# Engineering an antibody against a MafI family immunity protein

A tryptophan, set in a helix amid many acidic side chains, marked the site studied on the MafI family immunity protein of Demequina activiva. The binder was an antibody Fv. Every structure and every verdict on binding here came from computation rather than experiment.

Target sequence: MMATPDFEEIRGRVRGLLIALGPILSSDEAGEVDELLEHAELGEGLRTLAWLIVEEEKVVAPADIREIESLAVRMGIVDELPPGLSQYGVDDG

Starting antibody: VH: QVQLQESGPGLVKPSQTLSLTCTVSAYSSSSLYEWNWIRQHPGKGLEWIGYITSGGRTHYNPSLKSRVTISRDTSKNQFSLKLSSVTAADTAVYYCARHSIANGSMSWGQGTTLTVSS VL: DIQMTQSPSSLSASVGDRVTITCRASQNISSDLAWYQQKPGKVPKPLIYSASNLDSGVPSRFSGSGSGTDFTLTISSLQPEDVATYFCHQYYSRLRTFGAGTKLELK

A model of the two together, with the target as the first chain:
Amino acid sequence: MMATPDFEEIRGRVRGLLIALGPILSSDEAGEVDELLEHAELGEGLRTLAWLIVEEEKVVAPADIREIESLAVRMGIVDELPPGLSQYGVDDG
Amino acid sequence: QVQLQESGPGLVKPSQTLSLTCTVSAYSSSSLYEWNWIRQHPGKGLEWIGYITSGGRTHYNPSLKSRVTISRDTSKNQFSLKLSSVTAADTAVYYCARHSIANGSMSWGQGTTLTVSS
Amino acid sequence: DIQMTQSPSSLSASVGDRVTITCRASQNISSDLAWYQQKPGKVPKPLIYSASNLDSGVPSRFSGSGSGTDFTLTISSLQPEDVATYFCHQYYSRLRTFGAGTKLELK
Repeated sequence: MMATPDFEEIRGRVRGLLIALGPILSSDEAGEVDELLEHAELGEGLRTLAWLIVEEEKVVAPADIREIESLAVRMGIVDELPPGLSQYGVDDG
Repeated sequence: QVQLQESGPGLVKPSQTLSLTCTVSAYSSSSLYEWNWIRQHPGKGLEWIGYITSGGRTHYNPSLKSRVTISRDTSKNQFSLKLSSVTAADTAVYYCARHSIANGSMSWGQGTTLTVSS
Repeated sequence: DIQMTQSPSSLSASVGDRVTITCRASQNISSDLAWYQQKPGKVPKPLIYSASNLDSGVPSRFSGSGSGTDFTLTISSLQPEDVATYFCHQYYSRLRTFGAGTKLELK
């Protein structure tokens, strides 16, 4: 049993992350995540975004890391996040 | 089904640069794949050479790092290995492989034999 | 570098035997370990990923176990077609390493 408002809220928050991270994502990377969101694969979309950060060694704002982690808790997929994700949340000072 | 195929000259002279290309077909576009080169000397085990990520990050075996370059050409669905200053010790079967960091699965190419003649 | 110590280097067993091959990592690698089977003149064939997950099409007599530093590949009942060299592979570190291999032969 899945609540429709909860689904659309989560989709909107992941899309918001995608927009916020646009400057550091390639068009192919952003397109891959957007395709997953468009096909209602929200968990896979969030997971893919988190793994891209670690695999490609992207430096992001700590707030974006916290949003990813918060969404993963909400969606029950914390164990699918890459190890060391929080290390990529770096303040630029 | 992803398929990987190595291509190269088969024979290279000492001191030259070995150049190999891996052509990737079918399902190949995910950002979560690592594109590996691995070699196997005659009668020996497997030696990891290095990989390149979809975003162009490279990681190399420290014993080979000073001689290795891995690159990719996304417009041709290809990635390549260059190994400089080769000697007879570089004679091996060379494999390309796609590794998924999402689940750990590996898809291997068919292997190509590279001989360095003295 | 994470060293992978594979043992034994070779063994002989009879059809129907339970065969156990081990791999030990020099540091904790969680469950980021794979097993491959290689027959002479052939490419390595994936058997196990993530320490215990059977790859597609692998017979159920193969199983993997372990986490951390000690890992085991088990063949519950050896068949003649299982004669091969078996390699472990860690992918916890970006600097990937393989075990030296275990050559399995029939008695």

Numbering runs sequentially along each chain. Antibody residues are labelled heavy or light, and all others belong to the target.

## 1. Light R94M

Light R94, in CDR-L3, hydrogen-bonded to the backbone of target V54. When light R94M was introduced into the starting design, predicted binding was greatly weakened. No reliable binding arrangement emerged, perhaps because methionine offered neither a side-chain hydrogen-bond donor nor a positive charge.

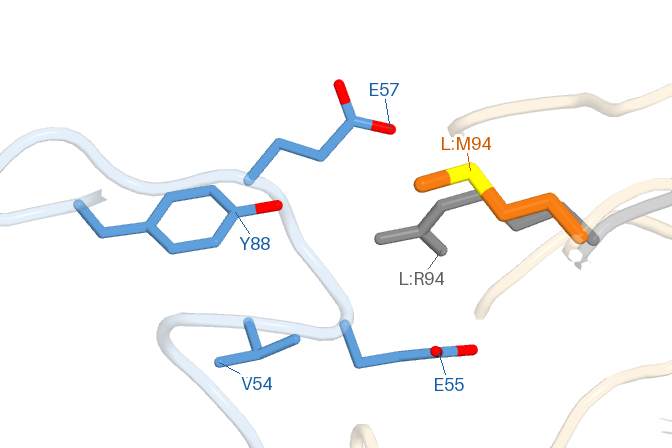
Light R94M is overlaid on the earlier pose, with the old side chain gray, the new one orange, and target V54, E55, E57 and Y88 blue. The close-ups each come from a single predicted structure, whose polar contacts are dashed; only those that persist from model to model count as bonds in the text.

## 2. Heavy R57Q

Heavy R57, in CDR-H2, lay against target E56 and E57 and hydrogen-bonded to the E56 backbone. There was reason to expect that heavy R57Q made binding much weaker. The mutant could not be placed with confidence. Glutamine can still donate hydrogen bonds, so the lost charge was the likelier cause.

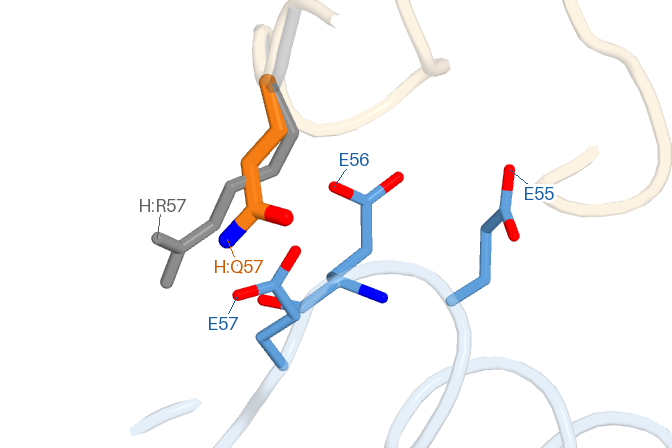
Heavy R57Q is overlaid on the earlier pose beside target E55, E56 and E57.

## 3. Heavy L32T, S54D, G55I and G56R

Heavy L32, in CDR-H1, rested on target T48, W51 and L52. In CDR-H2, the heavy G55 backbone hydrogen-bonded to E56, which heavy S54 and G56 only grazed. Predicted affinity following these four mutations turned out far lower, with no dependable complex. Lost hydrophobic contact, added acid or a constrained loop could each have contributed.

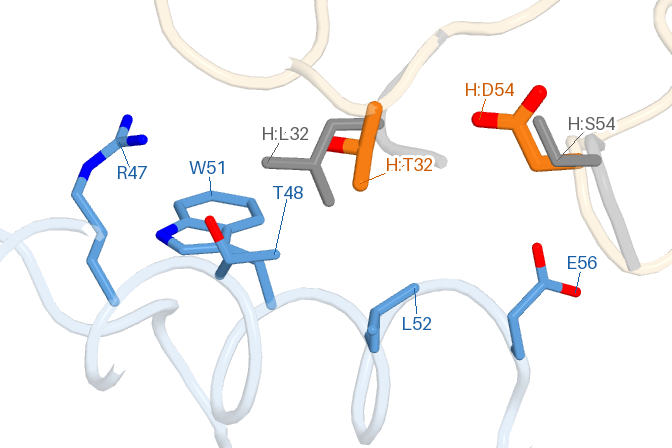
Heavy L32T and S54D are overlaid on the earlier pose near target T48, W51, L52 and E56.

## 4. Heavy L32I

Heavy L32I moved the branch point of the side chain touching target T48, W51 and L52. The prediction was that it strengthened binding, and this mutant became the running best.

Isoleucine contacted E32 and T48. Heavy Y51 gained a hydrogen bond to E55, while heavy E34 stopped pressing on that glutamate. Heavy S31 traded its hydrogen bonds to E32 for contact with E29. The benefit may have come from this wider rearrangement.

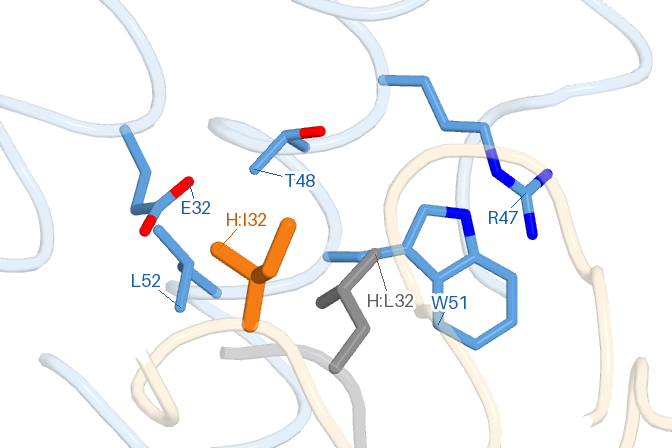
Heavy L32I is shown with target E32, T48, W51 and L52.

## 5. Heavy S54N

Heavy S54 only brushed target E56. When heavy S54N was introduced into the running best, modelled binding was essentially unchanged, and serine stayed. Asparagine made equally faint contact, suggesting a peripheral position.

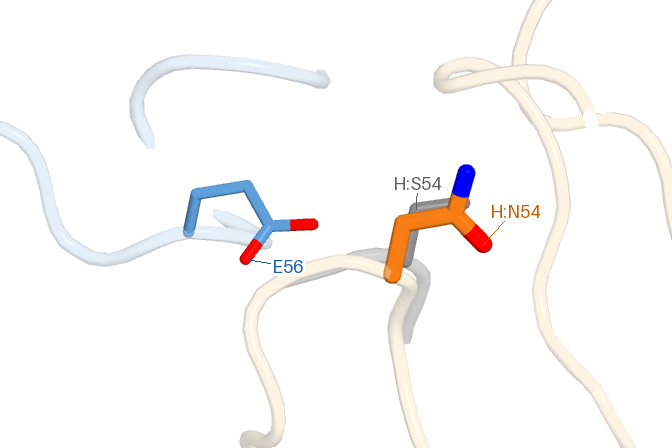
Heavy S54N is shown beside target E56.

## 6. Light Y92F

Light Y92, in CDR-L3, leaned on target P83. Light Y92F was expected to make binding neither stronger nor weaker, and was not kept. Phenylalanine preserved the proline contact, so the ring probably mattered more than its hydroxyl.

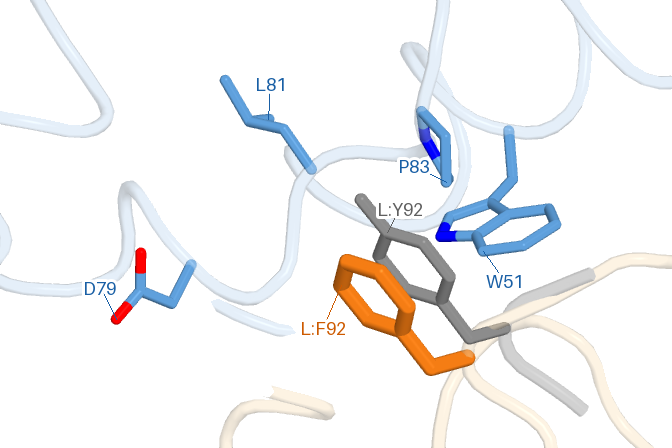
Light Y92F is shown with target W51, D79, L81 and P83.

## 7. Heavy S54A, R57K, I101F and N103H

Heavy S54 skimmed target E56, and heavy R57 had added a salt bridge with E57 to its earlier contacts. In CDR-H3, heavy I101 touched W51 and L52 and made a backbone hydrogen bond to R47, while heavy N103 met E44. Computed affinity following these mutations turned out higher, and all four entered the running best.

Phenylalanine kept the isoleucine's contacts and also reached T48 and E55. Lysine lay against E56 and E57 without arginine's polar bonds, alanine remained peripheral, and histidine found no lasting partner. Heavy E34 regained contact with E55, and light S30 drew back from D79. Broader aromatic packing was a plausible explanation, but no mutation was tested alone.

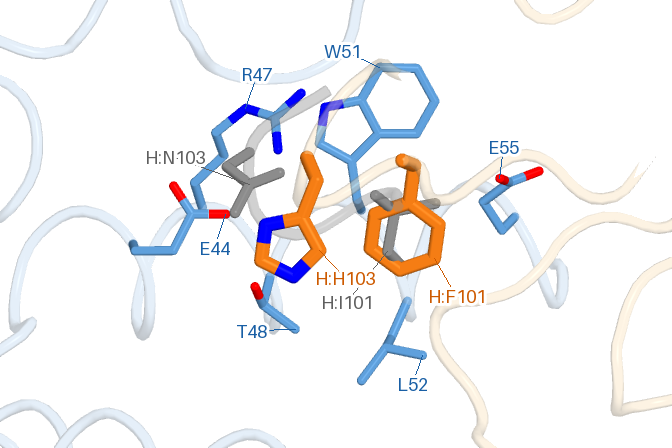
Heavy I101F and N103H are shown with target E44, R47, T48, W51, L52 and E55.

## 8. Heavy A54W and A102L, light S30N and R94N

Heavy A54 grazed target E56, heavy A102 skirted E44, R47 and T48, and light S30 brushed D79 and E80. Light R94 touched V54, hydrogen-bonded to its backbone and to Y88, and formed a salt bridge with E57. The prediction was that these mutations weakened binding severely. No credible complex formed. Losing light R94 may have sufficed, as in mutant 1, although added bulk could also have interfered.

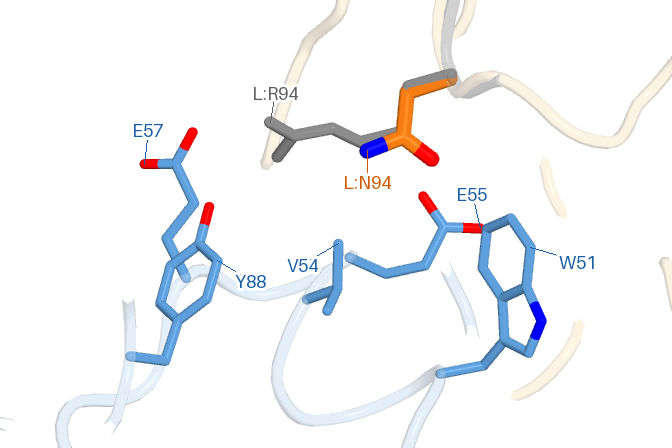
Light R94N is overlaid on the earlier pose near target W51, V54, E57 and Y88.

## 9. Heavy G55R

Heavy G55 hydrogen-bonded through its backbone to target E56. When heavy G55R was introduced into the running best, predicted binding was sharply weakened, and the antibody's placement became uncertain. Although arginine complemented the target's charge, the loop probably needed glycine's small size or backbone freedom.

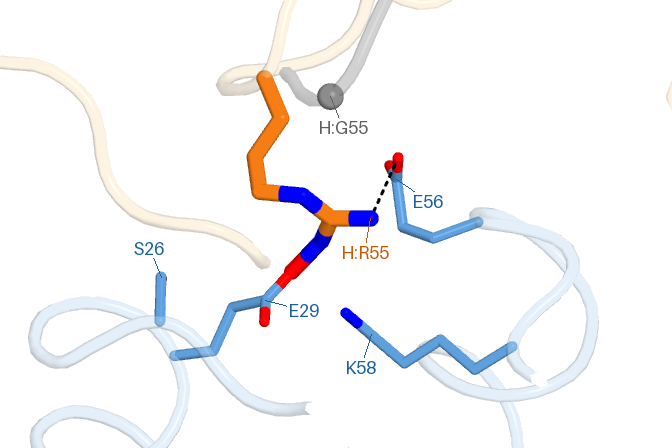
Heavy G55R is shown with target S26, E29, E56 and K58.

## 10. Heavy I32F

Heavy I32 now rested only on target E32. There was reason to expect that heavy I32F left binding about the same, so isoleucine stayed.

The ring additionally reached V33, L36, T48 and L52. Heavy S31 switched its hydrogen bonds from D28 to E32, the heavy A102 backbone bonded to R47, and heavy E34 lost its packing against E55. A broader footprint brought no evident net gain.

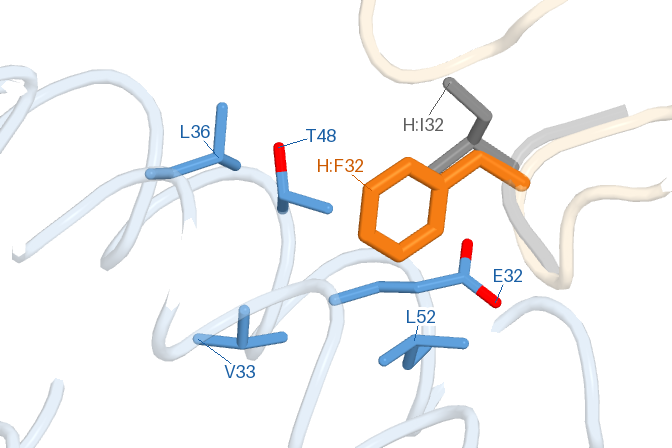
Heavy I32F is shown with target E32, V33, L36, T48 and L52.

## 11. Heavy I32V, E34Q, A54S and F101I

Heavy I32 touched target E32, heavy E34 sat against the like-charged E55, heavy A54 grazed E56, and heavy F101 covered T48, W51, L52 and E55. Predicted affinity following these mutations turned out lower, and none was kept.

Valine added L52, glutamine hydrogen-bonded to E55, and serine stayed peripheral, but isoleucine lost T48 and L52. Heavy S31 also lost its bonds to D28, and light R94 its packing on V54. Poorer packing may have outweighed the relief of charge repulsion.

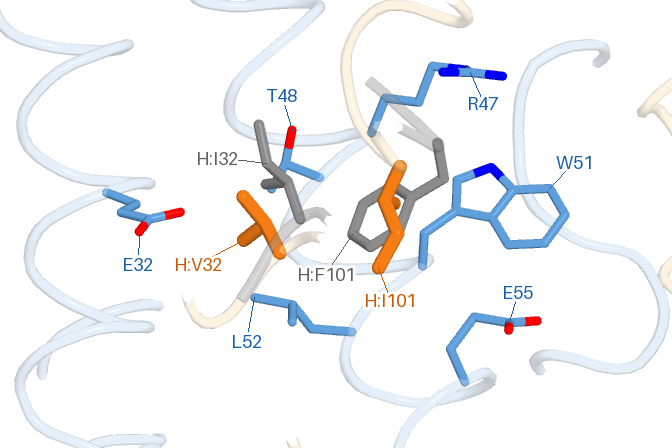
Heavy F101I and I32V are shown with target E32, T48, W51, L52 and E55.

## 12. Heavy E34K, G55K and K57Y, light R94Y

Heavy E34, G55 and K57 lined target E55, E56 and E57, while light R94 engaged V54, E57 and Y88. The prediction was that these mutations weakened binding greatly. No trustworthy arrangement remained. Three of the positions had already proved sensitive to single mutations, so the charge reversal at heavy 34 could not be judged.

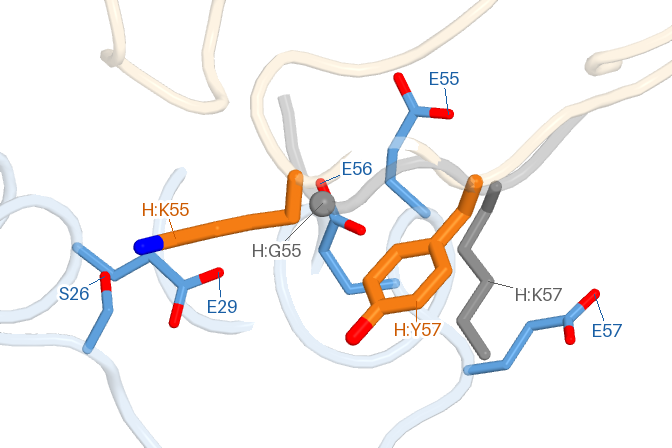
Heavy K57Y and G55K are overlaid on the earlier pose near target E29, E55, E56 and E57.

## 13. Heavy A102N

Heavy A102 made glancing contact with target E44, R47 and T48. When heavy A102N was introduced, computed binding was essentially unchanged, and alanine stayed. Asparagine skimmed the same residues, apparently finding no steady partner for its amide.

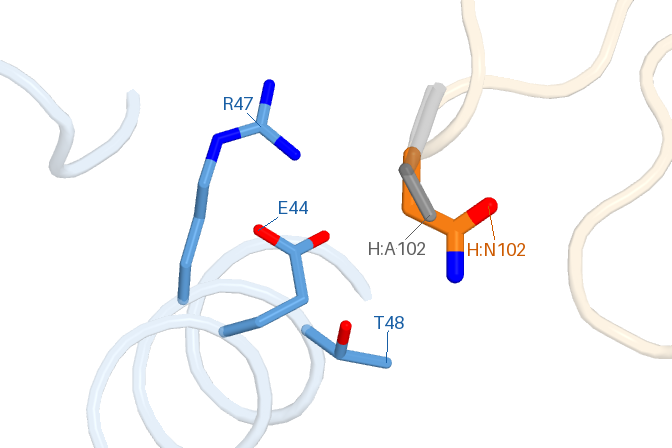
Heavy A102N is shown with target E44, R47 and T48.

## 14. Heavy S31H

Heavy S31, in CDR-H1, hydrogen-bonded to target D28 through both backbone and side chain, and touched E29. There was reason to expect that heavy S31H made binding weaker.

Histidine lay against D28 and E29 and hydrogen-bonded to E32, but heavy I32 lost its packing on E32, as did heavy E34 on E55. The larger side chain may have displaced its neighbours.

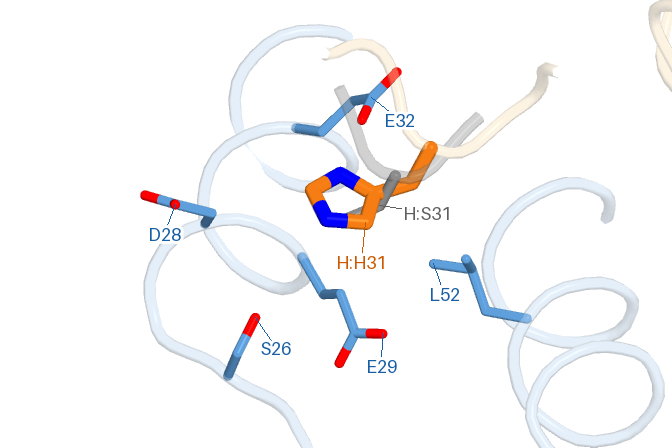
Heavy S31H is shown with target D28, E29 and E32.

## 15. Heavy S31D

Heavy S31D put a carboxylate where serine met target D28 and E29. Modelled affinity following this mutation turned out far lower.

Aspartate scarcely reached D28. Heavy I32 gained L52, but heavy E34 and T53 lost their packing on E55, and heavy F101 its backbone bond to R47. Repulsion from the acidic patch probably unsettled the wider interface.

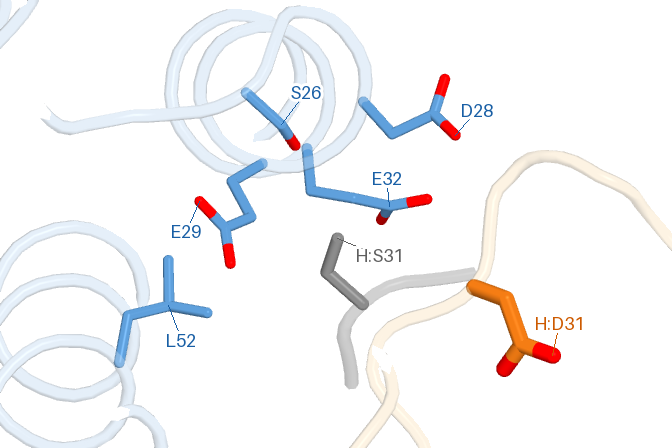
Heavy S31D is shown with target D28, E29 and E32.

## 16. Heavy S31A

Heavy S31A removed the hydroxyl that bonded to target D28. The prediction was that it strengthened binding, and this mutant became the running best.

Alanine nestled against D28 and E29, and light R96 gained a salt bridge with E55. A small, uncharged side chain seemed to matter more here than hydrogen bonding.

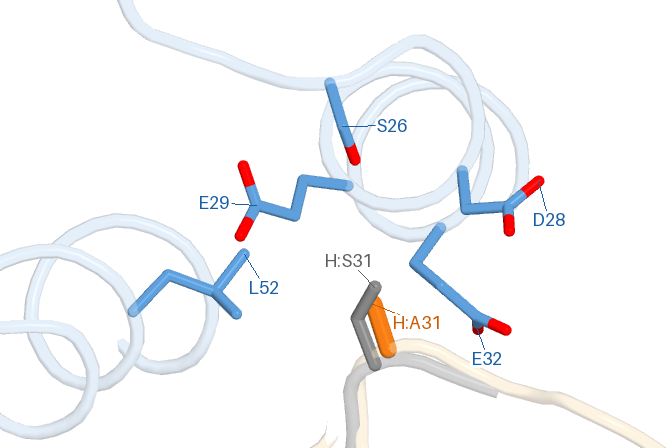
Heavy S31A is shown with target D28, E29 and E32.

## 17. Heavy K57N, H59E and F101M, light R94D

Heavy K57 and light R94 both formed salt bridges with target E57. Heavy H59 hydrogen-bonded to the E55 backbone, and heavy F101 covered the patch around W51. When these mutations were introduced into the running best, predicted binding was drastically weakened. No convincing complex emerged, plausibly because the antibody had become more negative opposite an acidic surface, although losing the aromatic ring may also have counted.

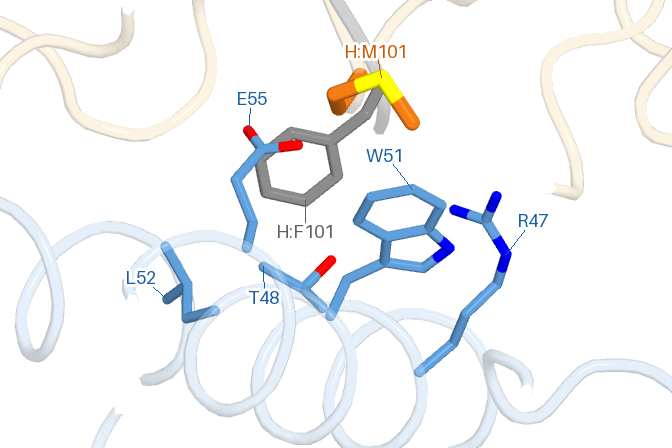
Heavy F101M is overlaid on the earlier pose near target R47, T48, W51, L52 and E55.

## What the predictions favored

Mutant 16 was the best overall, with a confidently modelled interface and far better predicted binding than the start. It carried heavy S31A, L32I, S54A, R57K, I101F and N103H.

Final antibody: VH: QVQLQESGPGLVKPSQTLSLTCTVSAYSSSAIYEWNWIRQHPGKGLEWIGYITAGGKTHYNPSLKSRVTISRDTSKNQFSLKLSSVTAADTAVYYCARHSFAHGSMSWGQGTTLTVSS VL: DIQMTQSPSSLSASVGDRVTITCRASQNISSDLAWYQQKPGKVPKPLIYSASNLDSGVPSRFSGSGSGTDFTLTISSLQPEDVATYFCHQYYSRLRTFGAGTKLELK

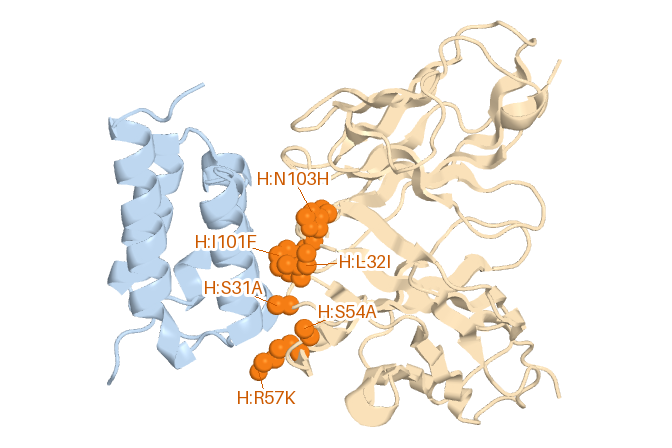
The final complex is shown with the target pale blue, the antibody pale orange and the side chains that differ from the start as orange spheres.

The predictions favored hydrophobic cover for target W51, bordered by positive charge. Heavy F101 supplied the cover, though its contribution was never isolated. Arginine at light 94 and lysine or arginine at heavy 57 faced E57, while light R96 paired with E55. Heavy Y51, T53 and H59 added hydrogen bonds along E55 and E56, as did the backbone of a glycine at heavy 55. Light D32 met the basic target residue R47.

In CDR-H1, heavy S30 hydrogen-bonded to target E32, and the models preferred alanine at heavy 31 and isoleucine or phenylalanine at heavy 32. Heavy 54, heavy 102 and light 92 tolerated modest changes. The changes to avoid, by these predictions, were bulk or acid at heavy 31, a large side chain at heavy 55, and loss of positive charge at heavy 57 or light 94.